Interviewer: The target is a bacterial thioredoxin domain, with this sequence: MLTLETPQQLAEALAQHPGLLLLIGGKDCGVCQVLKPKIASLLVTEFPAMTLAYIDCQASGEVLCGQIGVFSLPVVRVFFHGDSFGELTRVFSMADIKNLLERPYSLCFN

The starting binder is a nanobody, numbered sequentially along its chain: QVQLQESGGGLVQAGGSLRLSCAASGNTYGFGVMGWYRQAPGKEREFVAAITRIGLTAYADSVKGRFTISRDNAKNTVYLQMNSLKPEDTAVYYCASGAGRYWGQGTQVTVSS

Modelled complex:
């Protein structure tokens, strides 16, 4: 899991990882903290070509979150080959994340 | 198919400047991030700079303050302004997109002392 604090780190992560799931959360966001380990497990077991990246909007990532337009938590953004393929905001399930990943992941990696 | 075409390389004296361009054409998926890598003879290819579609940038430490990456989204073109060039900047410069999925053929930059 990559922890991103700066816009430079985000640009580098997008440039270097063909599949990137960006979890945008906060240390004081209970839902975000429950999602993080569940997403990590989902990617290891079902989507191993995806890299997990995390931004903590309530800690070192606060400025970065403003720069990418995130003002409510949690957010999931999914990227393949540097292009955005979807976003989930505030209220979503692990099934929603899996559904967001399945088709574009298969097209890119299978 | 995506094609990346670099231009702007050449021979320049130390302390000089060059501007590289990379035009992307074809299917436009994979242009969310574009960047530059370089390879000197006998060395591995190394990261130089990257820029996202919304303008976030990253630079290798060796070029910070001297090189500036920019992009024109309407033309799917990325630029690398290289100032205060040093002999150690001599390399073939490659444009890349799609997180390493697509590569140009490279343009030679030679910096003489």
């Amino acid at each position: 899991m990559l922890t991103l604090e700066t816009p430079q780190q985000l640009a580098e992560a997008l440039a270097q990882h063909p599949g990137l799931l960006l979890l945008i959360g906060g240390k004081d966001c209970g839902v975000c903290q429950v999602l993080k380990p569940k997403i990590a497990s989902l990617l290891v077991t079902e989507f191993p070509a995806m890299t997990l990246a995390y931004i903590d909007c309530q800690a070192s990532g606060e400025v970065l979150c403003g720069q990418i337009g995130v003002f409510s938590l949690p957010v999931v953004r999914v990227f393949f080959h540097g292009d955005s393929f979807g976003e989930l905001t505030r209220v979503f399930s692990m099934a929603d994340i899996k559904n967001l990943l399945e088709r574009p992941y298969s097209l890119c990696f299978n | 198919q995506v094609q990346l075409q670099e231009s702007g390389g050449g021979l320049v004296q130390a302390g000089g400047s060059l501007r590289l361009s990379c035009a992307a054409s074809g299917n436009t998926y994979g242009f969310g991030v574009m960047g530059w890598y370089r390879q000197a003879p006998g060395k591995e290819r190394e990261f130089v700079a990257a820029i996202t579609r919304i303008g976030l940038t990253a630079y290798a430490d060796s070029v910070k303050g001297r090189f500036t990456i920019s992009r024109d989204n309407a033309k799917n073109t990325v630029y690398l302004q290289m100032n205060s060039l040093k002999p150690e900047d001599t390399a073939v410069y490659y444009c890349a997109s799609g997180a390493g999925r697509y590569w140009g053929q490279g343009t030679q930059v030679t910096v003489s002392s």

Where do they meet?

Designer: All structures and outcomes here are computed predictions, not measurements. In the starting model, the binder's V33 and CDR2 loop lie against a target helix spanning P7 to A15. Its CDR1 backbone donates hydrogen bonds to the target's D83, on a strand, while CDR3 meets the target's H81, in a loop.

Interviewer: The first trial is F31L+V33H. What do those binder residues touch?

Designer: F31 grazes the target's D83, and V33 rests against its L14 and A15. Predicted affinity decreases sharply, and the variant cannot be placed reliably. A larger, polar histidine may fit poorly on that nonpolar patch, but the two mutations aren't separated. The start remains the working design.

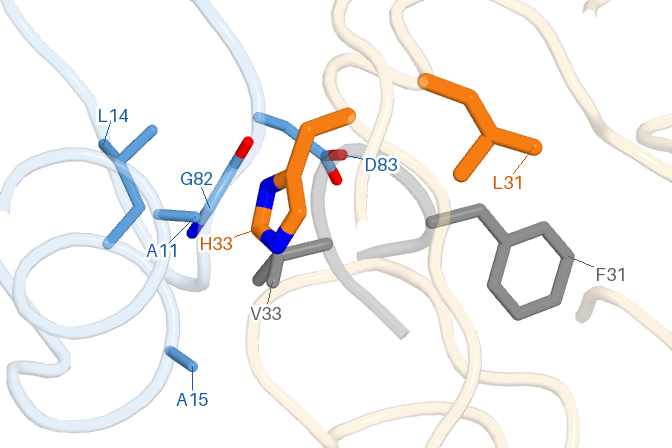
F31L+V33H near the target's L14, A15 and D83, with old side chains gray, new ones orange and target residues blue. Only one of the repeated predictions is pictured each time, with dashes for its possible hydrogen bonds; some don't hold up in repeat predictions, and the text doesn't count them.

Interviewer: What about A50V, in CDR2?

Designer: A50 only just reaches the target's A15. The variant is a much better predicted binder and becomes the working design. V50 contacts both A11 and A15, and the binder's A99 also settles against A15. Alanines leave room on a helix face, and valine's two extra methyl groups probably fill it.

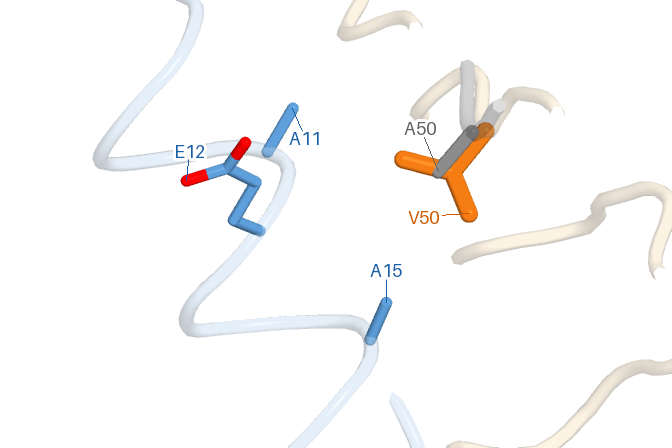
A50V beside the target's A11, E12 and A15.

Interviewer: And G30R+F31L, in CDR1?

Designer: G30 hydrogen-bonds to the target's D83 through its backbone, while F31 brushes the same residue. This is a far poorer predicted binder, with no dependable binding arrangement, so both mutations are dropped. Arginine might seem a natural partner for aspartate, but glycine may allow a loop shape that other residues resist. Either mutation could be responsible.

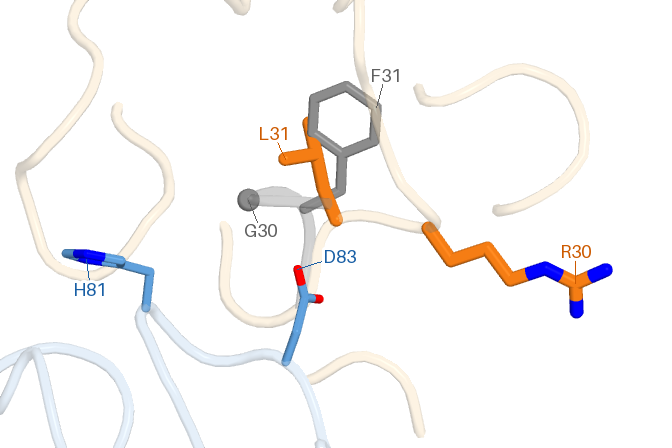
G30R+F31L laid onto the earlier design's pose, near the target's H81 and D83.

Interviewer: How does G30S+T57V fare?

Designer: Alongside G30 and its bond to D83, this changes T57, a CDR2 residue lightly touching the target's P7, Q8 and A11. Predicted affinity decreases steeply, and the model finds no convincing placement. Even serine may be too much at position 30, although losing the threonine hydroxyl could also matter. Neither is kept.

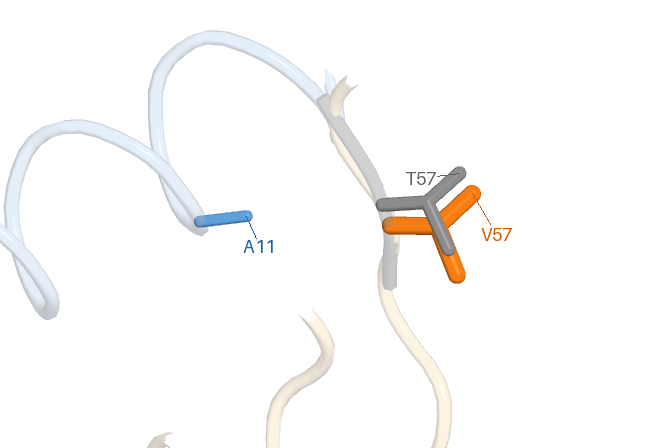
T57V near the target's A11.

Interviewer: What happens with A99Q, in CDR3?

Designer: A99 sits against the target's A15 and H81. The variant is a poorer predicted binder and is set aside. Glutamine hydrogen-bonds to H81 and the backbone of L14, and contacts A15, H17 and P18. However, the binder's G98 loses its backbone bond to H81, and V33 loses contact with the target's G82. The longer side chain seems to win its contacts at the expense of the surrounding fit.

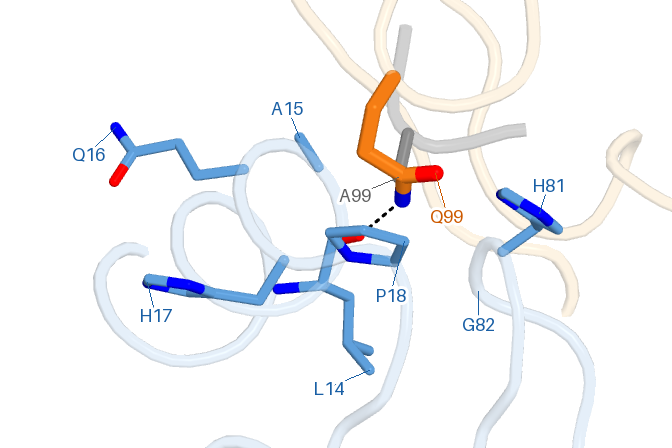
A99Q among the target's L14, A15, H17, P18 and H81.

Interviewer: What does T52N do?

Designer: T52, in CDR2, lies against the target's A11. Predicted affinity decreases greatly, and the binding position becomes uncertain, so threonine stays. Its branched shape and methyl group plausibly suit that small nonpolar spot better than asparagine's polar amide.

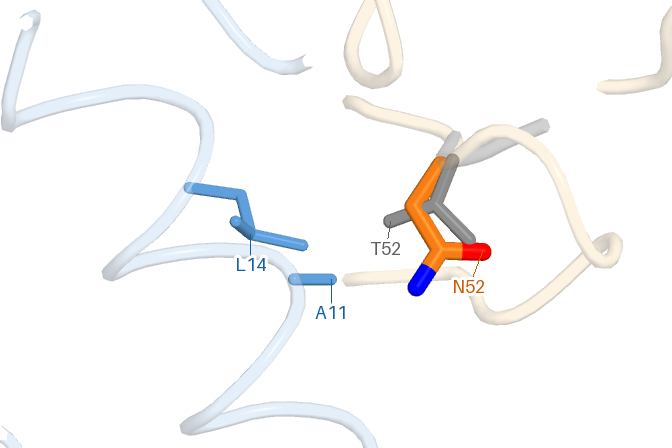
T52N laid onto the earlier design's pose, near the target's A11 and L14.

Interviewer: Take Y29F+R53K.

Designer: Y29, in CDR1, skims the target's D83, and R53, in CDR2, forms a salt bridge with it. The pair gives a better predicted binder, and both enter the working design. F29 contacts D83 and F85, while K53 has no consistent partner in this model. Removing the hydroxyl may help the ring nestle against the target's F85, though this trial cannot divide the credit.

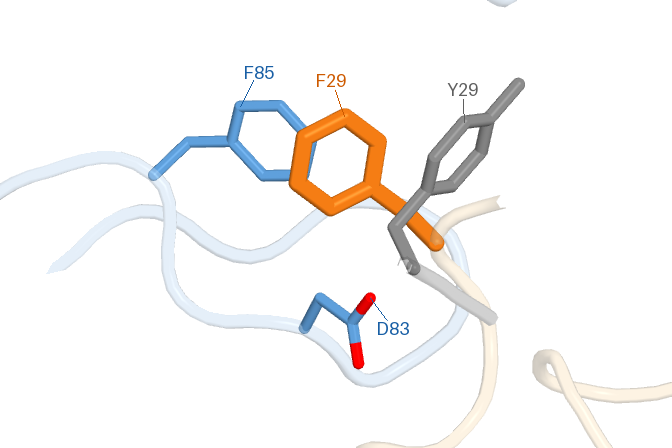
Y29F beside the target's D83 and F85.

Interviewer: And G30H+G98L?

Designer: Both glycines make backbone hydrogen bonds, G30 to the target's D83 and G98, in CDR3, to its H81. The result is a much poorer predicted binder that cannot be positioned with confidence, and it is discarded. Bulky side chains could crowd or reshape either loop.

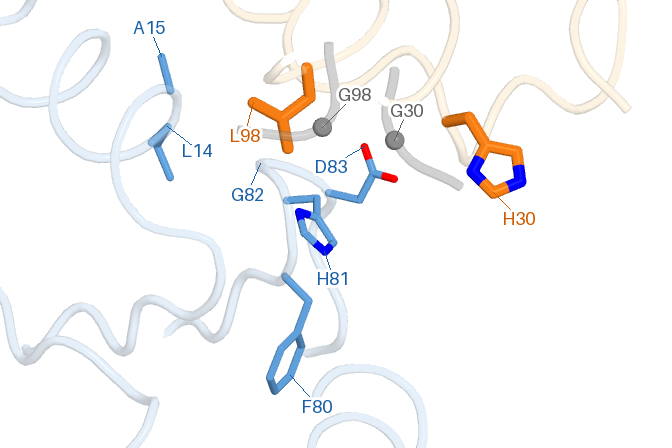
G30H+G98L near the target's L14, A15, H81 and D83.

Interviewer: What about L56F, in CDR2?

Designer: L56 leans on the target's P7 and L10. Predicted affinity increases, and the mutation is carried forward. F56 keeps those contacts and reaches Q67 and I68, so the broad ring probably covers more of a largely nonpolar patch between helices. Elsewhere, the binder's A99 trades A15 for H17 and P18 and takes over the backbone bond to H81 from G98. F31 loses a backbone bond to D83.

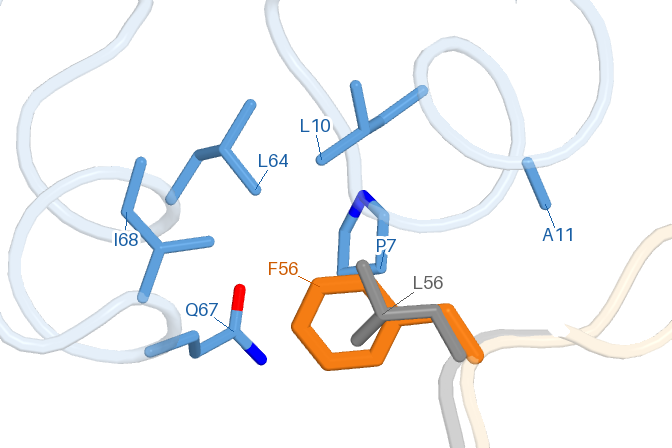
L56F among the target's P7, L10, Q67 and I68.

Interviewer: How does F31L behave alone?

Designer: F31 has only a glancing contact with the target's D83. Predicted affinity decreases, so phenylalanine stays. Leucine touches D83 just as lightly, but the binder's F29 loses contact with the target's F80. A99 slips from H17 toward A15, and the H81 bond returns to G98. The ring may support the shape of CDR1 more than it grips the target.

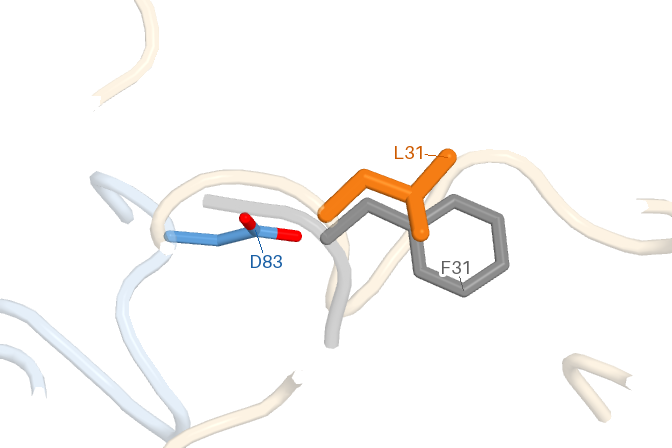
F31L beside the target's D83.

Interviewer: And K53R, which restores the original residue?

Designer: In the current working design, K53 does form a salt bridge with the target's D83. The reversal is a poorer predicted binder, and lysine is retained. Arginine makes the same bridge, but A99 loses H17, P18 and its backbone bond to H81, while G98 regains its own. The bulkier charged group may shift how the binder sits, though the local contacts don't explain the difference.

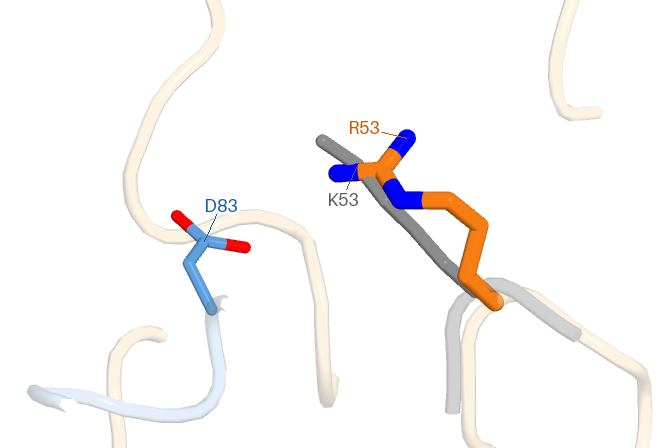
K53R beside the target's D83.

Interviewer: What about K53R+G55L?

Designer: K53 pairs with D83, and G55, also in CDR2, has no regular target contact. Predicted affinity decreases, and neither mutation is adopted. R53 keeps the salt bridge, L55 finds no steady partner, and A99 again loses H17 and its bond to H81. This resembles K53R alone, so the leucine offers no evident rescue.

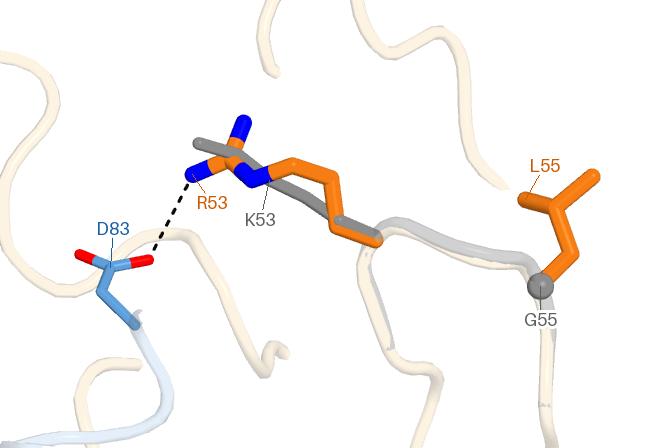
K53R+G55L near the target's D83.

Interviewer: And G32S+K53R?

Designer: Both old residues engage the target's D83, G32 in CDR1 through its backbone and K53 through its charge. This is a far poorer predicted binder, with no trustworthy placement, and it is dropped. K53R alone cost less, which points to the serine or the combination. There may be little room for a side chain where the backbone approaches D83.

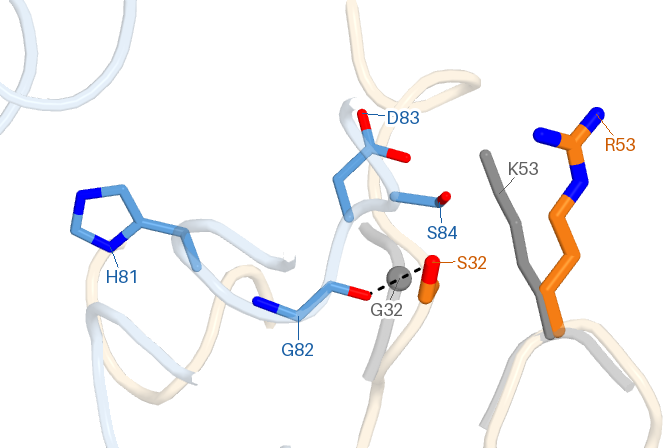
G32S+K53R near the target's H81, G82, D83 and S84.

Interviewer: What does G30Y do by itself?

Designer: It replaces a glycine whose backbone bonds to D83. Predicted affinity decreases sharply, so glycine stays. Y30 lies against the target's H81, and the binder's G32 and V33 now bond to the H81 backbone. Both position 30 and G32 lose their bonds to D83, and A99 loses H17 and its H81 bond. CDR1 appears to slide out of register. With the serine, arginine and histidine variants, this suggests position 30 favors having no side chain.

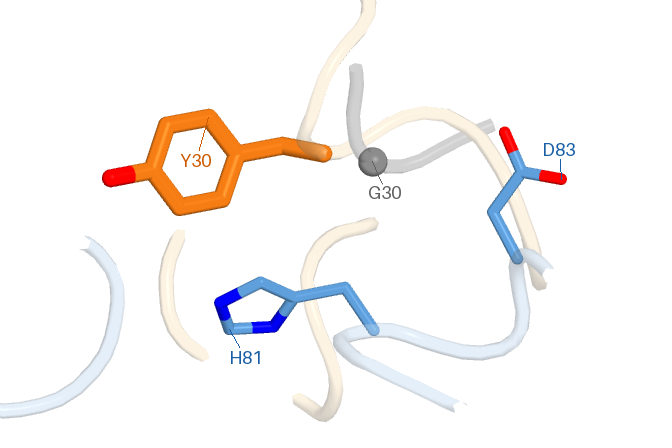
G30Y near the target's H81 and D83.

Interviewer: How about I54E+G100K?

Designer: I54, in CDR2, has no lasting target contact, and G100, in CDR3, just brushes A15. The variant is a better predicted binder and becomes the working design. E54 still has no steady partner and K100 remains marginal, although F31 regains its backbone bond to D83. Changes in loop shape or surface charge might help, but direct contacts don't account for the gain, and neither mutation can be credited alone.

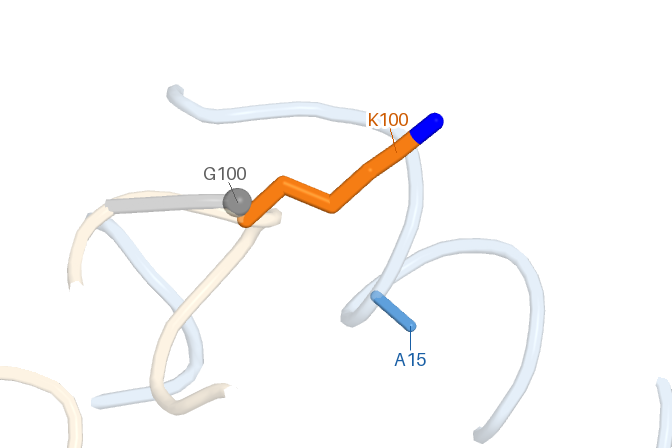
G100K near the target's A15.

Interviewer: And R101T, in CDR3?

Designer: R101 rests against the target's H81. Predicted affinity decreases, and arginine is kept. T101 still touches H81 and adds a hydrogen bond to it, and G98 regains its bond there. But A99 loses H17 and its own H81 bond, and F31 loses its bond to D83. The long arginine may hold CDR3 in a more favorable position.

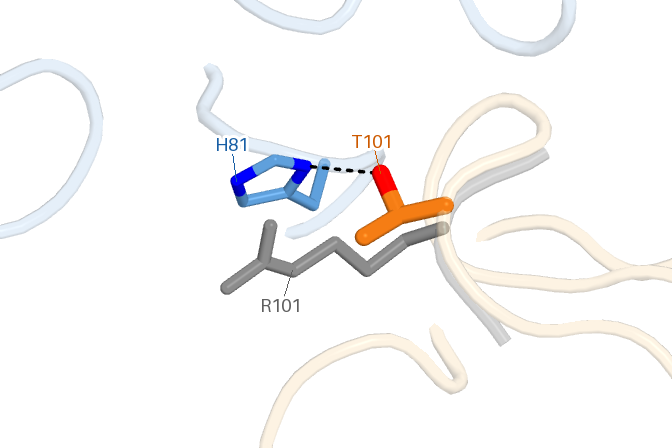
R101T beside the target's H81.

Interviewer: Which design comes out best overall?

Designer: The one carrying Y29F+A50V+R53K+I54E+L56F+G100K. It is a much better predicted binder than the start, with a confidently modelled interface.

Its sequence is: QVQLQESGGGLVQAGGSLRLSCAASGNTFGFGVMGWYRQAPGKEREFVAVITKEGFTAYADSVKGRFTISRDNAKNTVYLQMNSLKPEDTAVYYCASGAKRYWGQGTQVTVSS

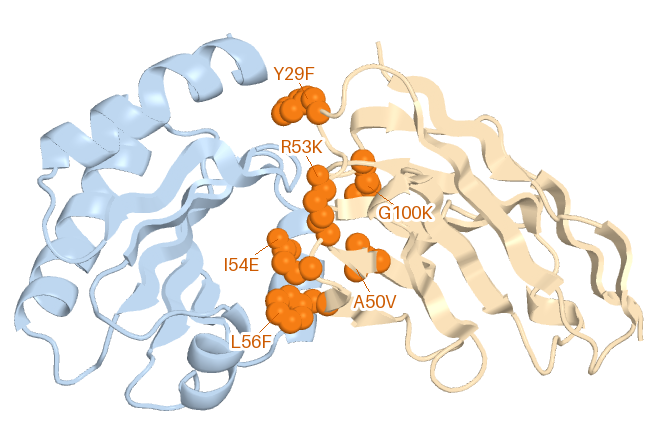
The whole final complex, with the target pale blue, the binder pale orange and side chains that differ from the start as orange spheres.

Interviewer: So what does this target want from a binder?

Designer: Along the target's P7 to A15 helix, the predictions favor closely fitted, mostly nonpolar side chains. The binder's V33, V50 and T52 cover A11, L14 and A15, A58 meets Q8 and E12, and an aromatic F56 spans from P7 and L10 to Q67 and I68.

At the target's D83, they favor backbone hydrogen bonds from the binder's G30, F31 and G32, with both glycines preserved and the F31 ring intact. Nearby, F29 lies against the target's F80, H81 and F85. Lysine is preferred to arginine at binder position 53, although its salt bridge comes and goes. Around the target's H81, a small A99 and a long R101 do best. E54 and K100 are supported only as a pair.

The predictions argue against adding side chains to the CDR1 glycines, putting an amide at position 52, or judging a mutation by its new hydrogen bonds alone. Q99 and T101 both add such bonds, yet each disturbs other contacts and lowers predicted affinity.